The starting design is a nanobody set against a mostly helical surface of a tetratricopeptide repeat protein from Victivallis vadensis. Its poses and all effects on binding are a structure prediction model's guesses, presumably sensible but not measured.

Target: MKKLWMILGIACLCTGLFAETQEEKLARLEKKIDQLEKAVQPLLAQQKKQEITQEQQKEARKRMGKDSGNYSREQLREIEQMYQAWRKVPETERIASLKALAAKYPKSNRAGCAWLYAARWEKPGKTQIEDLKRAIDEFGDCRYGDGVQVGAYARFALGKLLEKDGKKEEAQKYFNELKTSFPNAIDHSGNLLIERL

Starting nanobody: QVQLQESGGGLVQAGGSLRLSCAVSGITSSSAVSYWYRQAPGKQRELVAIILISGKTFYADSAKGRFTISRDNTKNTVYLQMDNLKPEDTAVYYCNARRRSESYWGQGTQVTVSS

Backbone model:
Amino acid sequence: MKKLWMILGIACLCTGLFAETQEEKLARLEKKIDQLEKAVQPLLAQQKKQEITQEQQKEARKRMGKDSGNYSREQLREIEQMYQAWRKVPETERIASLKALAAKYPKSNRAGCAWLYAARWEKPGKTQIEDLKRAIDEFGDCRYGDGVQVGAYARFALGKLLEKDGKKEEAQKYFNELKTSFPNAIDHSGNLLIERL
Amino acid sequence: QVQLQESGGGLVQAGGSLRLSCAVSGITSSSAVSYWYRQAPGKQRELVAIILISGKTFYADSAKGRFTISRDNTKNTVYLQMDNLKPEDTAVYYCNARRRSESYWGQGTQVTVSS
């Protein structure tokens, strides 16, 4: 009689412990689901970043393709040669080399890329501000092969420069243009410009 | 103090010529990259010509072999020879010199080309 009661008592304790363990199991499963969701969020964010970058790179190829409507095959070859050669030019002449491309072939996609690179190489001051404004106004539809758009990046850079200079209202104008007109524009690392404001 | 002073602007009829001068003081002009820019009313300043320290030259598409940038080291002066002028060339012309990270601007000289 006592042996059966002790066996039923052990089974009842195991059932009682199993009922409390079942509730503890559910709580642990909920925590594991939370942990998995937290682990998945970075992967989903990275996938979205890749999709945005690929779309921006597609737009960059479209923009580059338009140059054949303005320039002959010989001119397109010279544009590319001038663009690729800037690294081989002495440092003291790199800005001039980049600006020379933009002056000779102002309708080319590479002209805007070269102009923005020259503008970013400028010392902070009036010349850099004016060059960034021209990047916005004349070269805004030009795109780097990595998907960066000249007009969007120039707004970001100019806005940051003006903010440092204490001109917060003017800087906010360019940041607002980024948010409304360029929500998917990226930097050279593929990060959204609007997330860097 | 580095100073750039433009001169040689004025009124000229279409098809005519002008020679702009940029007198440079405070630096040696041959130690800097020199530029000519122009700005028409209501437009942004645009690059017209470049002369490198080496003497190599580059020109904007709009100059189309009509303009020649040069340097006279004995006078420390940069020139822009403008031939076959068109009404579209009407602008204030600025010289700019760049030595390393420093950029210097002149005050500008007016060029007006009548039709």

Numbering is sequential along each chain, not by an antibody scheme. The binder's Tyr35, Leu47, Ile50 and Phe58 cover a target helix bearing Ala96, Lys99, Ala100 and Ala103. In CDR2, Leu52 and the Ile53 backbone meet target Glu93. In CDR3, Arg98 and Glu102 form salt bridges with target Glu122 and Lys123. Framework residues Tyr37, Gln44, Asp61 and Trp105 hydrogen-bond to target Lys99, Asp137, Ala103 and Thr127, respectively.

## Leu52

What does glutamine in place of Leu52 do?

Prediction: The mutant ranks far lower than the start. Leucine rests against target Glu93, while glutamine leaves no reliable pose. This spot may prefer a nonpolar side chain.

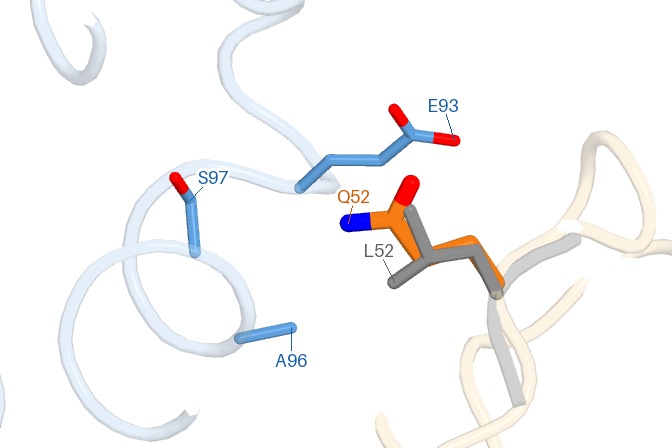
Glutamine (orange) in place of Leu52 (gray), with target Glu93, Ala96 and Ser97 (blue). Each close-up shows one of several predicted models, with close polar atoms joined by dashes; the text counts only contacts that most of the models share.

## Ser54

Does threonine in place of Ser54 matter?

Prediction: It is expected to hurt greatly. Serine only grazes target Glu93, yet the mutant cannot be placed confidently. So faint a contact does not explain the loss.

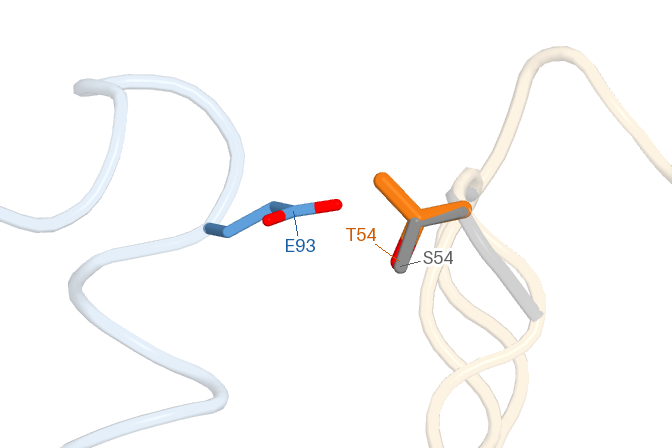
Threonine in place of Ser54, overlaid on the earlier pose beside target Glu93.

## Tyr59 and Ser103

What about proline in place of Tyr59 and arginine in place of Ser103?

Prediction: The pair badly underperforms in silico, with no dependable pose. Tyr59 originally brushes target Ala103 and Lys104, and Ser103 brushes target Thr127. Proline might distort the backbone, but either swap could be responsible.

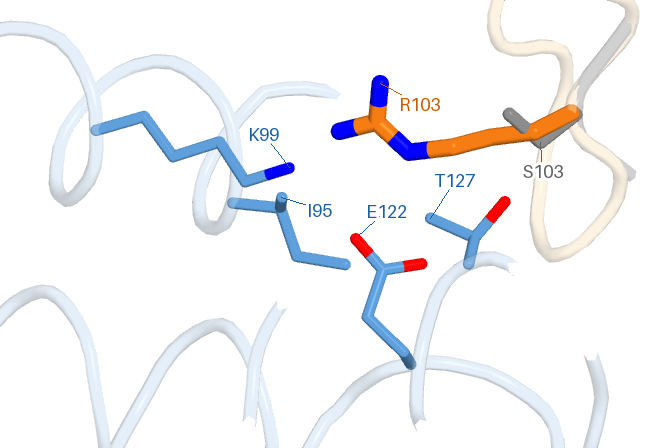
Arginine in place of Ser103, overlaid on the earlier pose near target Glu122 and Thr127.

## Ile53 and Ser54

How does lysine in place of Ile53 fare with histidine in place of Ser54?

Prediction: This is a much poorer predicted binder. Both original residues adjoin target Glu93, Ile53 through a backbone hydrogen bond. Lysine could complement that acid, yet the pair's placement is uncertain.

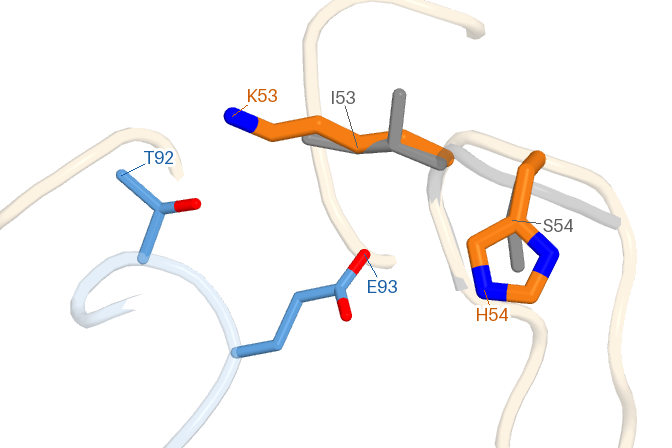
Lysine and histidine in place of Ile53 and Ser54, with target Thr92 and Glu93.

## Ser54 and Ser101

And aspartate in place of Ser54, with threonine in place of Ser101?

Prediction: The mutant ranks far lower and lacks a trustworthy pose. The serines lightly touch target Glu93 and Lys123, respectively. Every Ser54 replacement tried is larger, so space may be tight, though this pair cannot establish that.

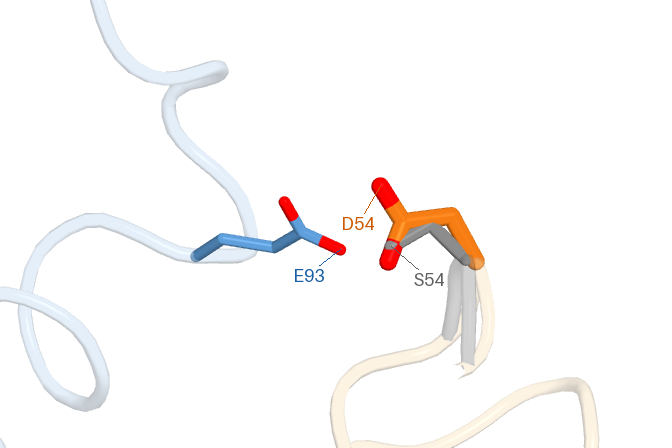
Aspartate in place of Ser54, overlaid on the earlier pose beside target Glu93.

## Arg98 and Ser101

What follows from lysine in place of Arg98 and glycine in place of Ser101?

Prediction: Together they are expected to hurt severely. Arg98 lies against target Ile95 and pairs with Glu122, while Ser101 skims target Lys123. The mutant has no convincing pose, and neither swap can be singled out.

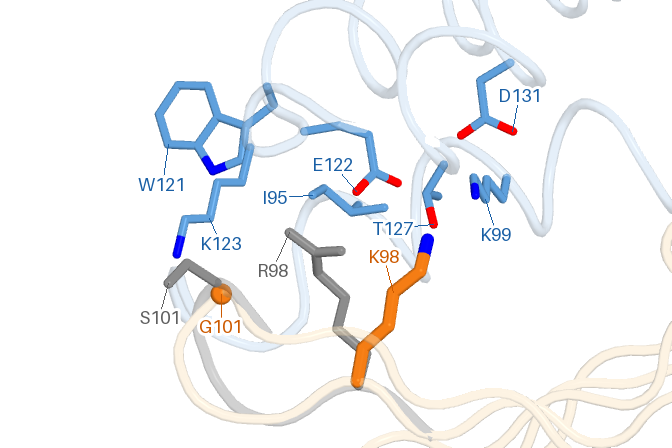
Lysine and glycine in place of Arg98 and Ser101, overlaid on the earlier pose near target Ile95, Glu122 and Lys123.

## Tyr59

How does glutamine in place of Tyr59 compare?

Prediction: It ranks higher and becomes the best design so far. Tyrosine grazes target Ala103 and Lys104, glutamine only Lys104. These contacts leave the gain unexplained.

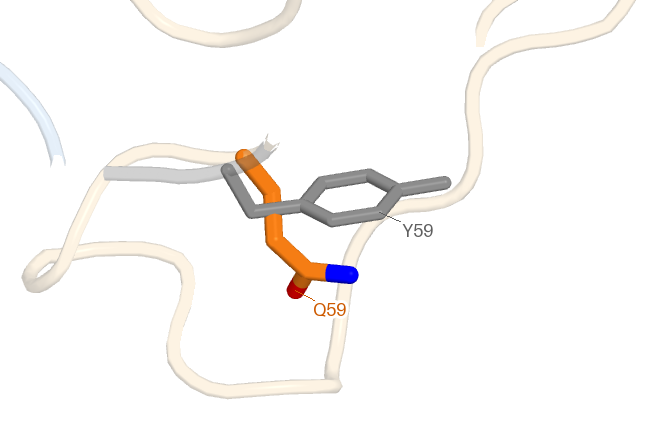
Glutamine in place of Tyr59, with no target residue close enough to draw.

## Ser101

What does aspartate in place of Ser101 change?

Prediction: The rank holds about level, so serine stays. Both residues scarcely reach target Lys123, and the new charge forms no salt bridge. A backbone hydrogen bond appears between binder Arg45 and target Arg134, without evident benefit.

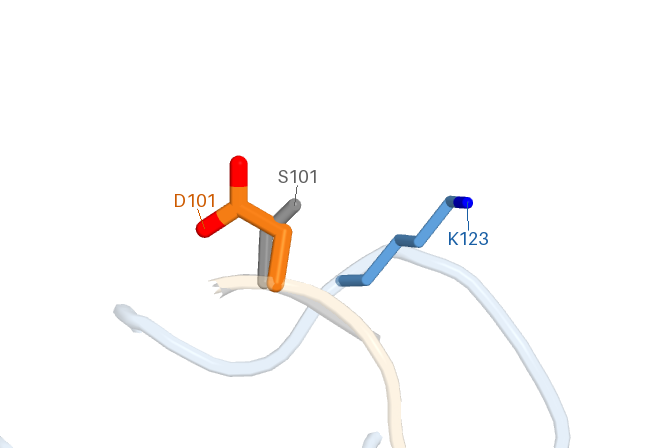
Aspartate in place of Ser101, with target Lys123.

## Leu52 and Ile53

What happens with methionine in place of Leu52 and lysine in place of Ile53?

Prediction: The pair outperforms the best design so far in silico, and both swaps are kept. Methionine retains contact with target Glu93 and adds Ala96. Lysine preserves the backbone bond to target Glu93, lies against that residue and hydrogen-bonds to target Thr92. Long, flexible chains may fit here, although neither is tested alone.

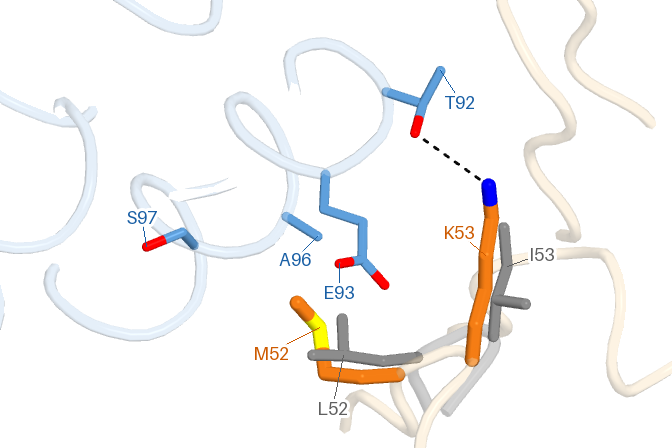
Methionine and lysine in place of Leu52 and Ile53, with target Thr92, Glu93 and Ala96.

## Tyr35 and Arg100

Where does histidine in place of Tyr35, with lysine in place of Arg100, rank?

Prediction: Far lower, with no reliable pose. Tyr35 covers target Ala96, while Arg100 hardly meets target Thr92. Histidine may suit alanine's methyl group poorly, but its effect is not isolated.

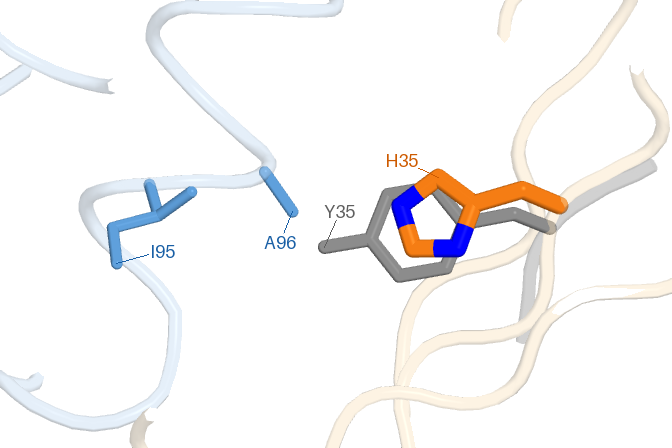
Histidine in place of Tyr35, with target Ile95 and Ala96.

## Tyr35 and Met52

What of arginine in place of Tyr35 and phenylalanine in place of Met52?

Prediction: The mutant is a far poorer predicted binder, and its position is uncertain. Both outgoing residues touch target Ala96, and Met52 also meets target Glu93. A charge or a rigid ring could be hard to accommodate there.

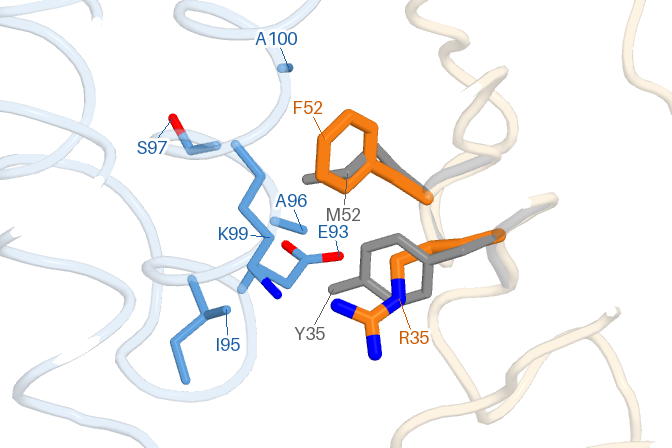
Arginine and phenylalanine in place of Tyr35 and Met52, overlaid on the earlier pose near target Glu93 and Ala96.

## Tyr35 and Arg100 again

What if threonine in place of Tyr35 accompanies lysine in place of Arg100?

Prediction: This underperforms in silico. Threonine gives up target Ala96, and binder Tyr37 loses its hydrogen bond to target Lys99. Those losses may outweigh Lys100 settling against target Thr92 and new contacts from Val33 and Met52 to target Glu93 and Ser97.

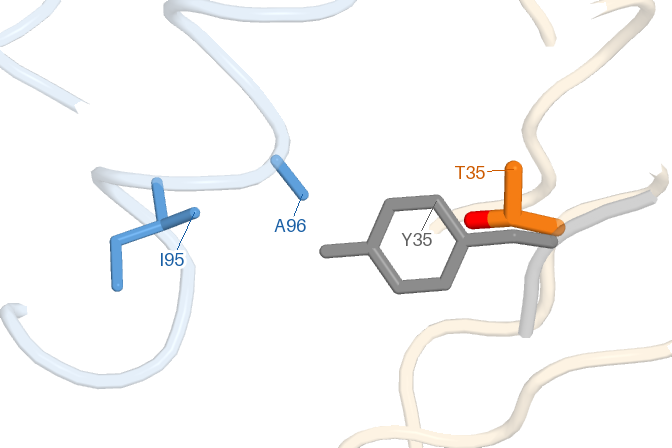
Threonine in place of Tyr35, with target Ile95 and Ala96.

## Ser101 again

What does glycine in place of Ser101 do alone?

Prediction: It ranks about the same and is not kept. Like serine, glycine merely brushes target Lys123. Binder Met52 gains contact with target Ser97, to little apparent effect.

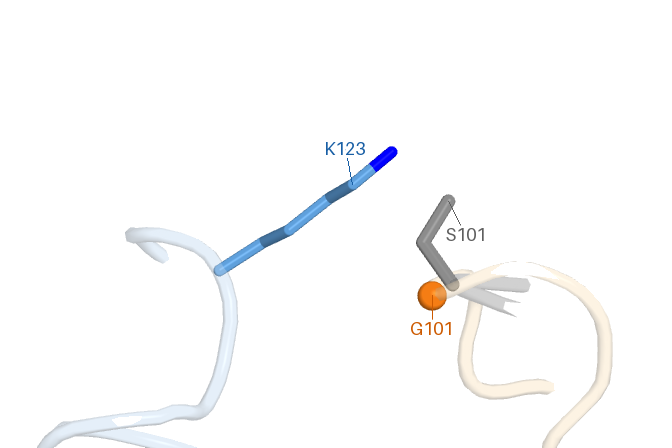
Glycine in place of Ser101, with target Lys123.

## Phe58 and Ser101

How about leucine in place of Phe58 and isoleucine in place of Ser101?

Prediction: They are expected to hurt greatly. Phe58 by now spans target Met82 and Ala100, whereas leucine reaches only Ala100. Ile101 presses on target Lys123, and binder Arg100 gains a salt bridge to target Glu91. Losing the ring is a plausible but unproven cause.

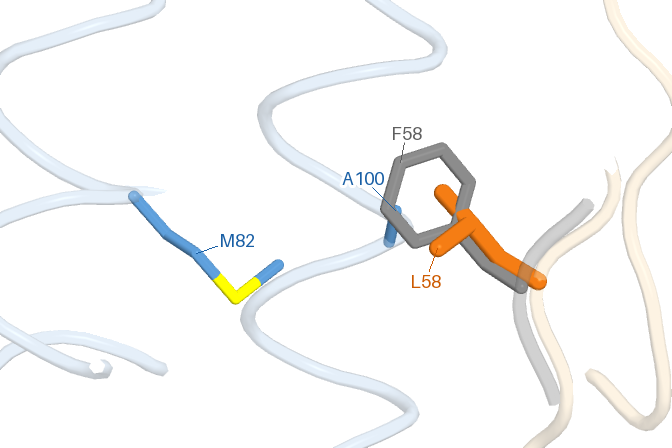
Leucine in place of Phe58, with target Met82 and Ala100.

## Arg100

Does glutamate in place of Arg100 shift the ranking?

Prediction: Hardly at all, so arginine stays. Either residue only skims target Thr92, which may be why reversing the charge matters so little.

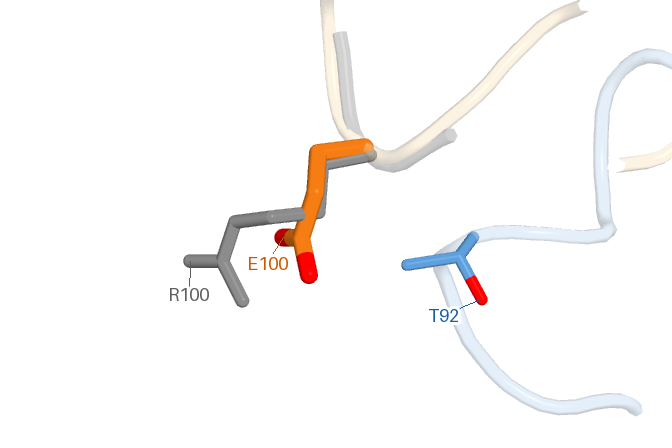
Glutamate in place of Arg100, with target Thr92.

## Arg98

What comes of leucine in place of Arg98?

Prediction: It yields a better predicted binder and is carried forward. Arginine pairs with target Glu122 but also sits near the positive target Lys99. Leucine keeps the contact with target Ile95, and binder Met52 adds target Ser97. Relief from repulsion may more than repay the lost salt bridge.

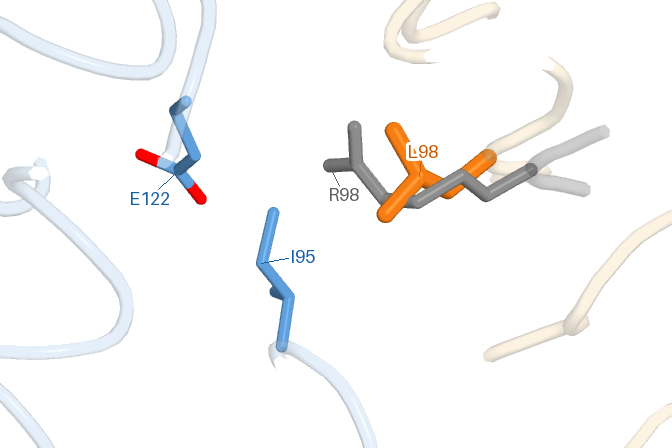
Leucine in place of Arg98, with target Ile95 and Glu122.

## Tyr35 and Ser101

How does isoleucine in place of Tyr35 fare with glycine in place of Ser101?

Prediction: The mutant ranks higher, and both swaps stay. Isoleucine loses target Ala96 and has no steady partner. Where Ser101 now leans on target Lys123, glycine makes a backbone-to-backbone hydrogen bond. Binder Ser54 gains a backbone bond to target Glu93, and Leu98 and Ser103 settle against target Ala96 and Thr127, although Leu47 leaves target Ala103. Glycine alone is neutral in an earlier design, so the gain may reflect a joint adjustment.

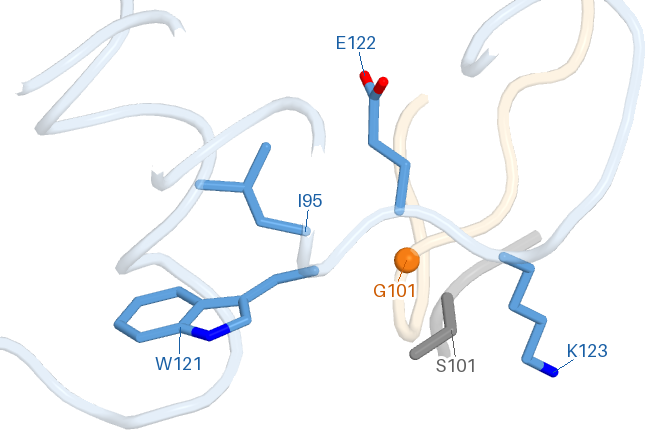
Glycine in place of Ser101, with target Trp121, Glu122 and Lys123.

## What this target wants

The best design overall carries Ile35, Met52, Lys53, Gln59, Leu98 and Gly101. It ranks far higher than the start, with a confidently predicted interface.

Final nanobody: QVQLQESGGGLVQAGGSLRLSCAVSGITSSSAVSIWYRQAPGKQRELVAIIMKSGKTFQADSAKGRFTISRDNTKNTVYLQMDNLKPEDTAVYYCNALRRGESYWGQGTQVTVSS

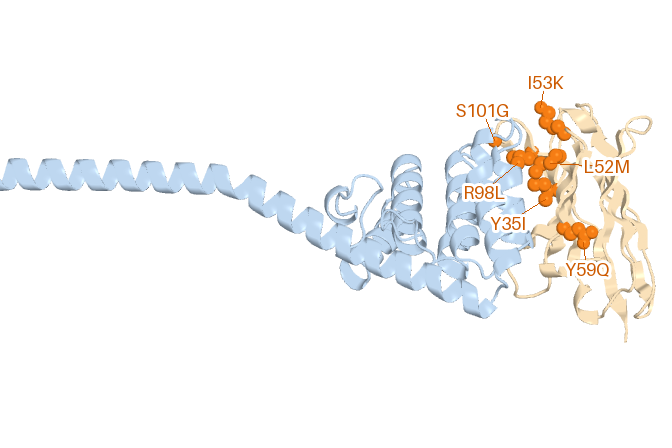
The final complex, with the target pale blue, the binder pale orange and the changed side chains as orange spheres.

The predictions favor nonpolar cover for target Ile95, Ala96 and Ala100, supplied by binder Val33, Ile50, flexible Met52, aromatic Phe58 and uncharged Leu98. Around this patch they favor hydrogen bonds from binder Tyr37, Gln44, Lys53 and Trp105, with backbone bonds at Ser54, Asp61 and Gly101. They also prefer Gln59, for unclear reasons, and accept either charge at binder position 100.

In the binder, they argue against glutamine at 52 and enlarging Ser54. More tentatively, since the evidence comes from paired swaps, they disfavor histidine, arginine or threonine at 35, proline at 59, and removing the ring at 58.